# Tuning a minibinder against a Thermoproteus tRNA methyltransferase

The surface this binder covered on the Thermoproteus tRNA (pseudouridine(54)-N(1))-methyltransferase was built around an exposed loop running into a helix rich in aromatic residues. Basic side chains marked the far end of that helix, and a neighbouring helix presented an acidic patch. The 81-residue minibinder lay across all of this with its N-terminal loop, two helices and the loop connecting them.

Target sequence: MSFLIKSDTACWRDFPPEPLVKGRADVLLDFALEALRAGASRVYLTFCDGVVVEVEQTSARSARELARELPNMRRYEASLRDIVGRWAGPVFYLHESGIDIDRASIPRDSLIVVGDQDGLSQEDEEFLRGRATWVSIGPLPYLSWFCAPYVARKMGLSPRRQ

Starting binder sequence: GYFKYYPPGDEPTQEIAQVALNSWKMIVDDFKRDPSNPEILAHMMNRLESMLESPGIQEIMTPEQRELFEKLKRETEELLQ

A model of the two together, with the target as the first chain:
């Protein structure tokens, strides 16, 4: 199971972020670490300027450590629409208006899409209405890093060892 | 948006404290229903507790938020025995 998180404020042209919170790049980095720890196969980090970094494995134990490794990972030009549009399996979008996750059937070959601290743009959400199943983990706001391990556990993924 | 994040160095707010408390309550309730795979649940709960125990957040929490924090902390300790 893979995750995609998109930032409209963190841009690859500004990488590495100094300070780490520049453009809220820390949100993407922390999300990737928690998703991988929880057993995700891959995290697609989608930057504001149409650059994608694929995170599959890391020994990083902090967002700053991951930031130092990221330039050495697989990187290319693509949008959220490109990744989602080419995804062979099911696509889900985590959103408060979605169906209850306990009623959703989320296969292991799924892509789970998540917005950053500000959510996704209206344009991206309009695209996802025609392509993704919208799923809610609950009726309230939640921390972004938290949603990946929560979903991974619901799907029965095996946590990676420290 | 639906998801929030509280980075180091930002001023703590009652809103972000509530978001963390919401996340923690959801895990506690989920663990009570299904105690499987407790290692990842313990990690998430410990991280949320550490965030909420920071002096800045403790200082700004409402009485209702403090009550919920203490309840969740007690329940977490019971679940992880």
């Amino acid at each position: 199971m893979s995750f995609l998180i998109k930032s409209d404020t963190a841009c690859w042209r500004d990488f590495p972020p100094e300070p780490l919170v520049k453009g809220r790049a820390d949100v993407l980095l922390d999300f990737a670490l928690e998703a991988l720890r929880a057993g995700a196969s891959r995290v697609y980090l989608t930057f504001c300027d149409g650059v994608v970094v694929e995170v599959e494995q890391t020994s990083a134990r902090s967002a700053r450590e991951l930031a130092r490794e990221l330039p050495n990972m697989r990187r290319y030009e693509a949008s959220l629409r490109d990744i989602v549009g080419r995804w062979a399996g099911p696509v889900f979008y985590l959103h408060e208006s979605g169906i209850d996750i306990d009623r959703a059937s989320i296969p292991r070959d799924s892509l789970i899409v998540v917005g950053d601290q500000d959510g996704l743009s209206q344009e991206d959400e309009e695209f996802l209405r025609g392509r993704a199943t919208w799923v809610s983990i609950g009726p309230l706001p939640y921390l972004s890093w938290f949603c990946a391990p929560y979903v991974a556990r619901k799907m029965g993924l095996s946590p990676r060892r420290q | 948006g639906y998801f929030k994040y509280y980075p180091p160095g930002d001023e703590p707010t009652q809103e972000i404290a509530q978001v963390a408390l919401n996340s923690w309550k959801m895990i506690v309730d989920d663990f009570k229903r299904d105690p499987s795979n407790p290692e990842i649940l313990a990690h998430m709960m410990n991280r949320l507790e550490s965030m909420l125990e920071s002096p800045g957040i403790q200082e700004i929490m409402t009485p209702e938020q403090r009550e919920l924090f203490e309840k969740l902390k007690r329940e977490t300790e019971e679940l992880l025995q």

Every structure and binding effect described here was predicted by computation, not measured. In each round, a script made one or more replacements in the incumbent, meaning the best design so far, and the result was compared with that incumbent.

## The binder's loops and nearby helix positions

Round 1 tried Y2H, which was predicted to leave binding about the same. In the binder's N-terminal loop, the tyrosine had rested against target L94, H95, E96 and Y142 and hydrogen bonded to S136 and the backbone of I137 and G138. Histidine settled for a hydrogen bond to target E96 and packing with E96 and P141. The contacts did not explain why losing so much cost so little. The starting design remained the incumbent.

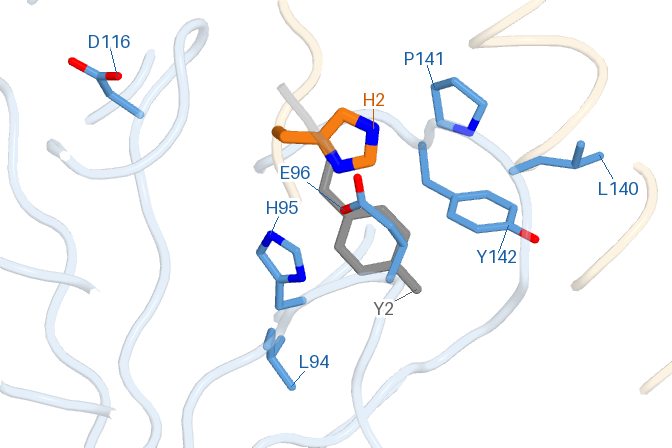
Y2H near target H95, E96, P141 and Y142, with the old side chain in gray, the new one in orange and target residues in blue. In every panel, a dashed line is a polar contact in that particular model; only those that persist from model to model count as bonds in the text.

D34Q, in round 2, was expected neither to help nor to hurt, and was not kept. This position in the binder's connecting loop hydrogen bonded to target R153 through its backbone. Glutamine offered the same backbone, which probably accounted for the tie.

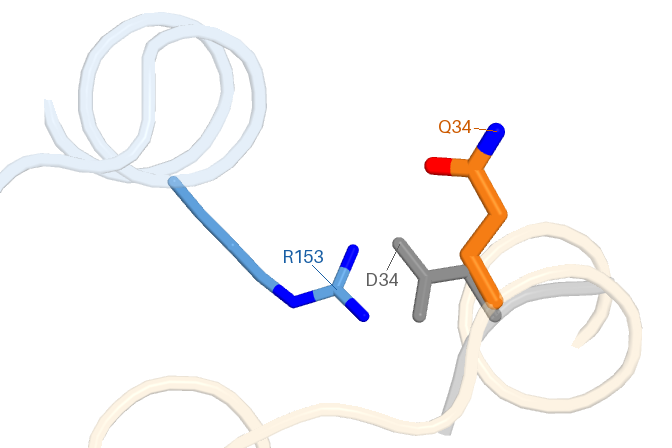
D34Q beside target R153.

Round 3 brought Y6F, with no real change in predicted binding. The tyrosine, in the N-terminal loop, had only grazed target R24, and phenylalanine only grazed target L143. The hydroxyl apparently had little to do at the interface, and the incumbent stood.

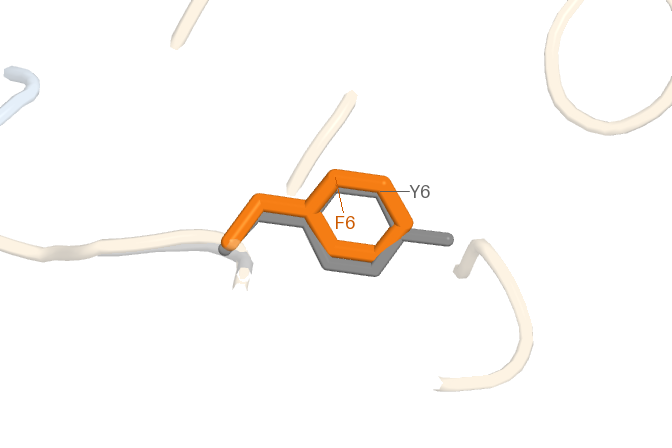
Y6F, with no target residue close enough to be drawn.

The pair Y2W/L48Y in round 4 was also predicted to bind much like the incumbent. Tryptophan preserved the main-chain hydrogen bond to target Y142 and much of the packing, but bonded to E96 in place of the tyrosine's side-chain partners. On binder helix 2, Y48 reached target L143 as well as W145, while binder M51 lost touch with L143. Gains and losses may have cancelled, and neither replacement was carried forward.

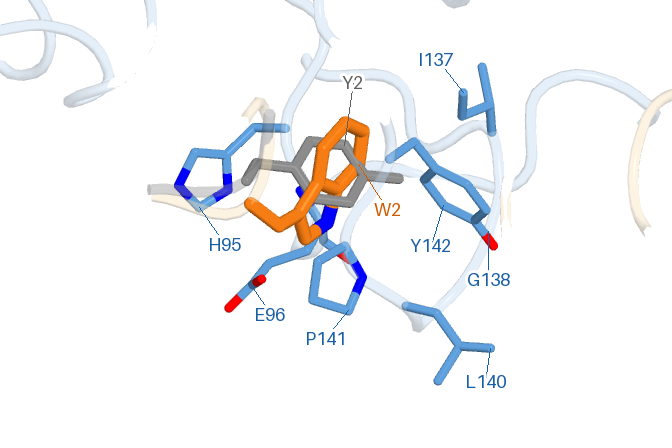
Y2W among target H95, E96, I137 and Y142.

Round 5 removed a side chain altogether with Y2G, and the expected effect was neutral. Glycine merely brushed target E96 and P141, and binder K4 lost its main-chain hydrogen bonds to target Y142 and S144. New contacts elsewhere, including a salt bridge from binder D34 to target R153, may have compensated. Tyrosine stayed, but the histidine, tryptophan and glycine results suggested that a well-connected residue need not be indispensable.

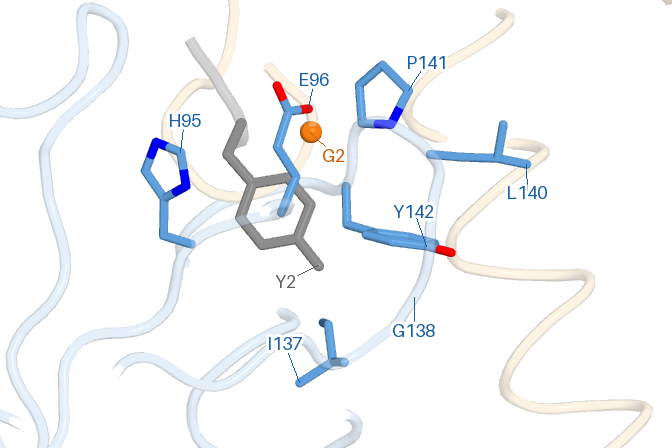
Y2G near target E96, I137, G138, P141 and Y142.

In round 6, I16E made no appreciable difference to predicted binding and was set aside. Neither isoleucine nor glutamate held a lasting contact with the target from this position on binder helix 1, so the added charge presumably had little to attract or repel.

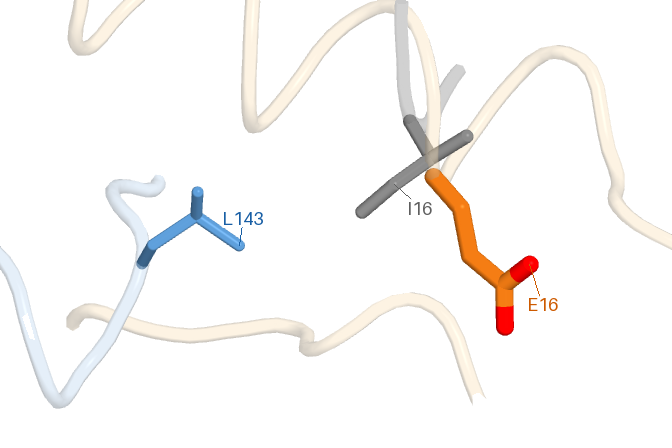
I16E with target L143 nearby.

## The connecting loop and helix 2

N37F, the replacement in round 7, was predicted to strengthen binding. Asparagine in the binder's connecting loop had touched only target P159, whereas phenylalanine spread across R153, G156, L157 and P159, where the target's aromatic helix gave way to a loop. A flat ring can lie against proline, exposed backbone and the long stem of an arginine, and that broader coverage was the likely benefit. This design became the incumbent.

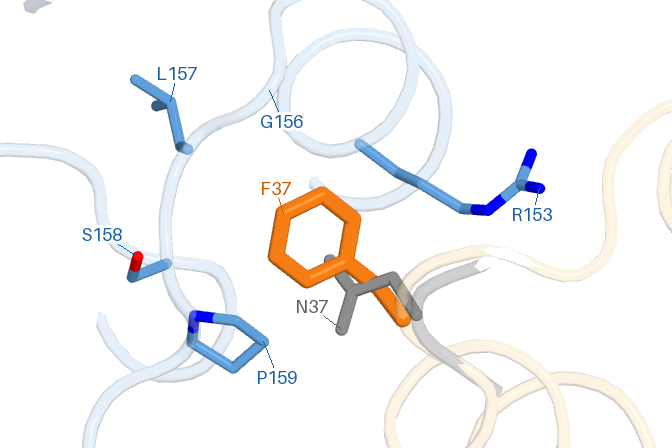
N37F against target R153, G156, L157, S158 and P159.

Round 8 tested R47V, which was predicted to weaken binding sharply. From binder helix 2, the arginine had formed salt bridges with target D30 and E34 while leaning on W145. Valine still found target W145 and F146, but offered nothing to the acidic patch, and binder M44 also came away from W145. Nonpolar contact apparently could not stand in for a long, positively charged side chain here. Arginine was retained.

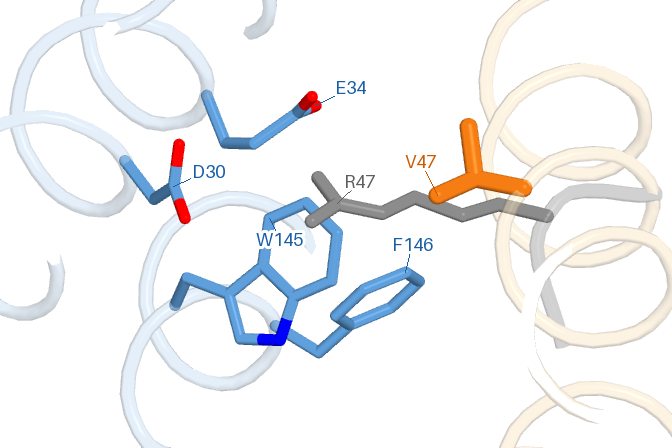
R47V with target D30, E34, W145 and F146.

Predicted binding held steady with L48A in round 9. The leucine on helix 2 had packed against target W145, which alanine scarcely reached. Together with the earlier tie involving tyrosine, this suggested that side-chain size at binder position 48 mattered little. The incumbent kept its leucine.

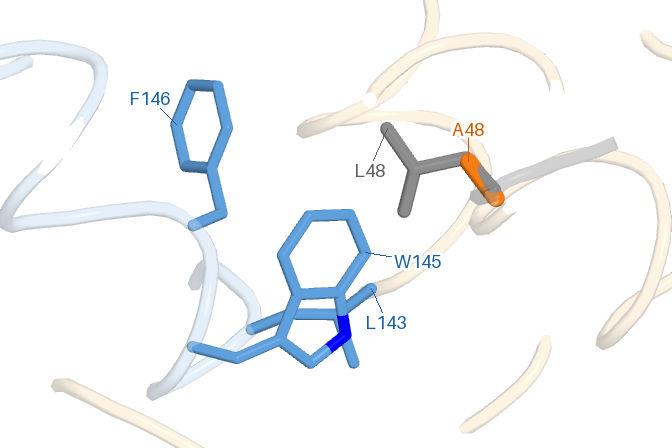
L48A near target L143, W145 and F146.

Round 10 introduced H43E, and it was expected to hurt badly. The histidine, a helical turn from binder R47, had hydrogen bonded to target E34 and lain against both E34 and R37. Glutamate lost that bond and made only glancing contact with target R37. Although an acid might seem a natural partner for that arginine, repulsion from target E34 probably outweighed any attraction. The replacement was dropped.

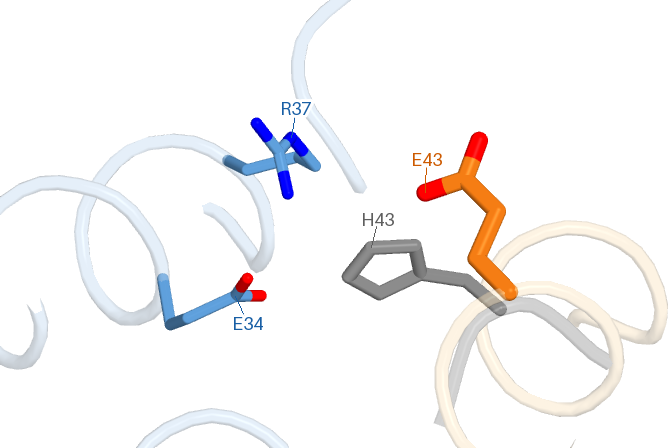
H43E facing target E34 and R37.

## Helix 1 and the target's exposed loop

In round 11, S23N was expected to help. Serine on binder helix 1 had hydrogen bonded to the backbone of target L143 and touched F146. Asparagine kept both interactions, added a hydrogen bond to the backbone of target P141 and settled against Y142. Its slightly longer amide side chain seemed well sized to bridge these backbone groups. S23N joined N37F in the incumbent.

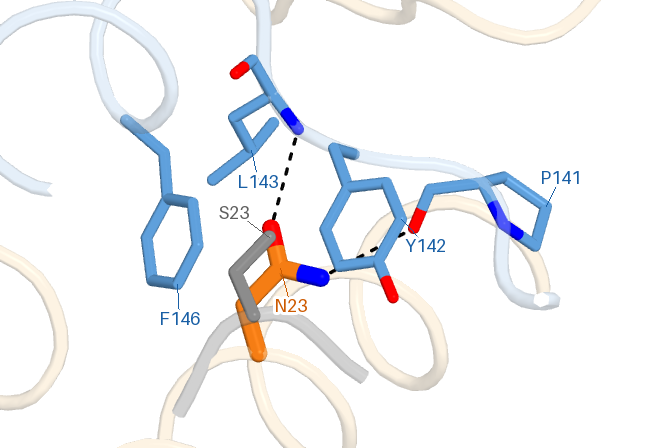
S23N alongside target P141, Y142, L143 and F146.

M26Q followed in round 12 and left predicted binding essentially level. Methionine on helix 1 had nestled among target Y142, F146 and Y150. Glutamine gave up F146 but hydrogen bonded to both tyrosines and the backbone of target I137. Those bonds may only have repaid the cost of taking an amide out of water, and methionine stayed.

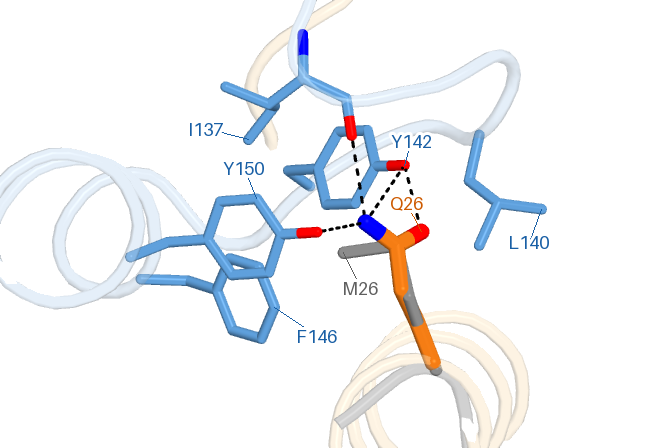
M26Q among target I137, Y142, F146 and Y150.

Round 13 tried A20W, which was predicted to weaken binding. Alanine on helix 1 had hardly reached target L143, and tryptophan made fuller contact with it. However, binder K4 lost its main-chain bond to target S144, binder P7 left target R24, and binder V19 left target Y142. The bulky ring plausibly disturbed the seating of the surrounding interface, and it was not adopted.

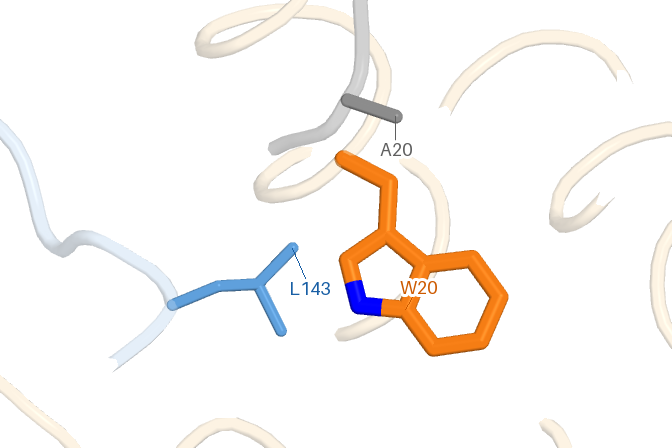
A20W next to target L143.

## The basic edges and the loop between them

P7S/L41D, in round 14, was predicted to strengthen binding. In the N-terminal loop, proline's packing against target V21 and R24 gave way to serine hydrogen bonds with target R24 and D26. On helix 2, aspartate maintained the leucine's contact with target R153 and added a salt bridge to it. Both replacements gave charged target residues a polar partner, but neither was tested alone, so the credit could not be divided. Both entered the incumbent.

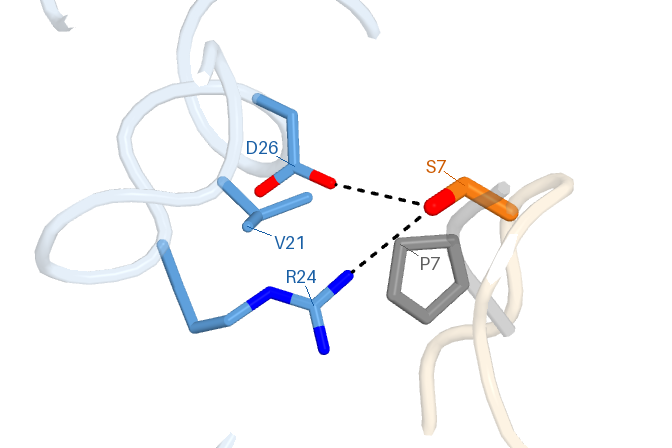
P7S near target V21, R24 and D26.

With N23R in round 15, the replacement was expected to hurt. Arginine hydrogen bonded to the backbone of target I137, L140 and P141, but abandoned the L143 backbone that both serine and asparagine had held. Binder Y2 also lost its bonds to target S136 and I137, although earlier rounds had tolerated that loss. The simplest reading was that arginine was too long for the site and overshot L143. Asparagine remained.

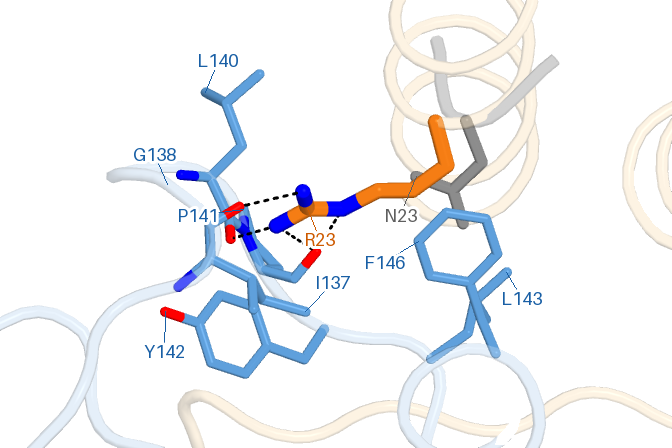
N23R with target I137, L140, P141, Y142, L143 and F146.

Round 16 tested K4I, for which predicted binding was about unchanged. This binder loop residue paired its main chain with target Y142 and S144 whichever side chain it carried. Isoleucine extended the packing from target P141 to Y142 and L143, without evident benefit, and the incumbent kept lysine.

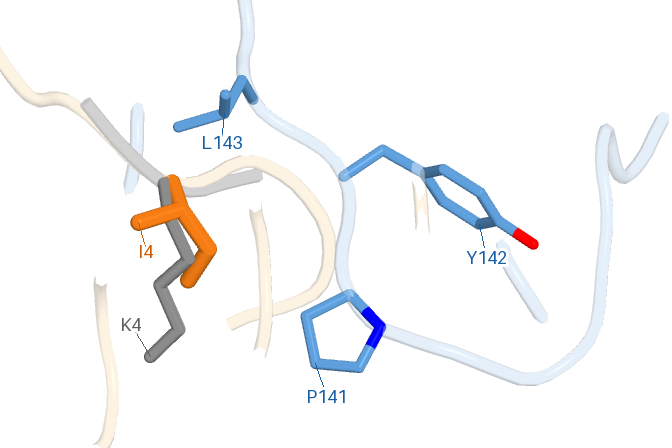
K4I beside target P141, Y142 and L143.

F37H, in round 17, was expected to make little difference and was not taken up. In the connecting loop, histidine still lay against target R153 but lost the phenylalanine's contact with G156. Since phenylalanine had outdone asparagine and histidine roughly matched it, a flat ring may have been the useful feature.

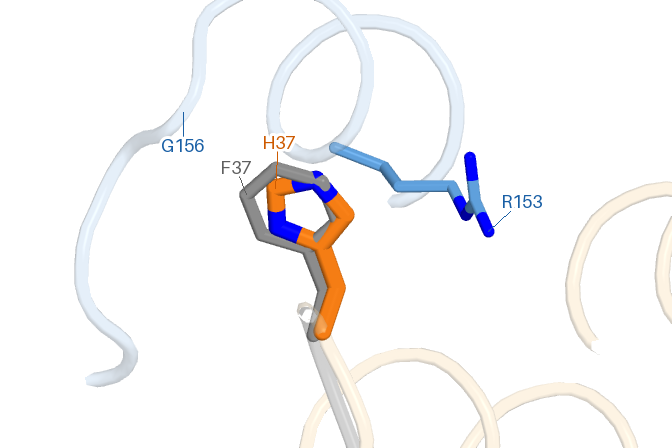
F37H near target R153 and G156.

## The interface as a whole

The best design was the incumbent from round 14, carrying P7S/S23N/N37F/L41D. It was predicted to bind far better than the starting design, and its interface was modelled with confidence.

Final binder sequence: GYFKYYSPGDEPTQEIAQVALNNWKMIVDDFKRDPSFPEIDAHMMNRLESMLESPGIQEIMTPEQRELFEKLKRETEELLQ

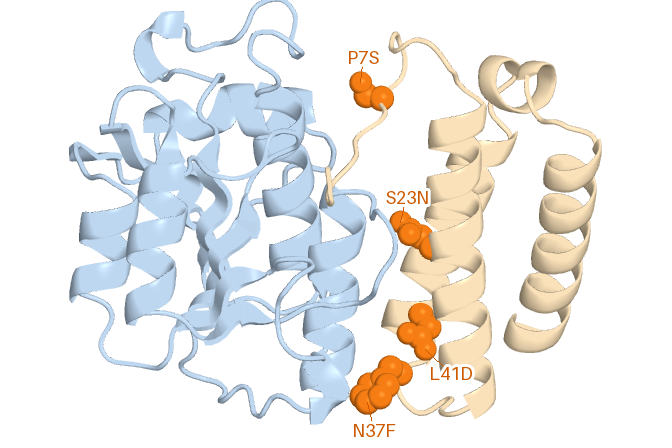
The final complex, with the target in pale blue, the binder in pale orange and the side chains that differ from the start as orange spheres.

Above all, the predictions favored keeping partners for the target's acidic patch: arginine at binder position 47 to pair with target D30 and E34, and histidine at 43 to hydrogen bond with E34. They also favored a compact amide at binder position 23 for the backbone of target P141 and L143, and an aromatic ring at 37 near target R153. Serine at 7 and aspartate at 41 were favored as a pair, facing target R24 and D26 at one edge and R153 at the other.

Between those sites, binder V19, M26, I27 and M44 covered the target's nonpolar stretch from P141 to Y150. Of these, only position 26 was varied, and it accepted glutamine. Binder positions 2, 4, 6, 16, 34 and 48 likewise tolerated what was tried. The changes to avoid, as far as predicted binding went, were a short nonpolar residue at 47, an acid at 43, a bulky ring at 20 and a long, charged side chain at 23.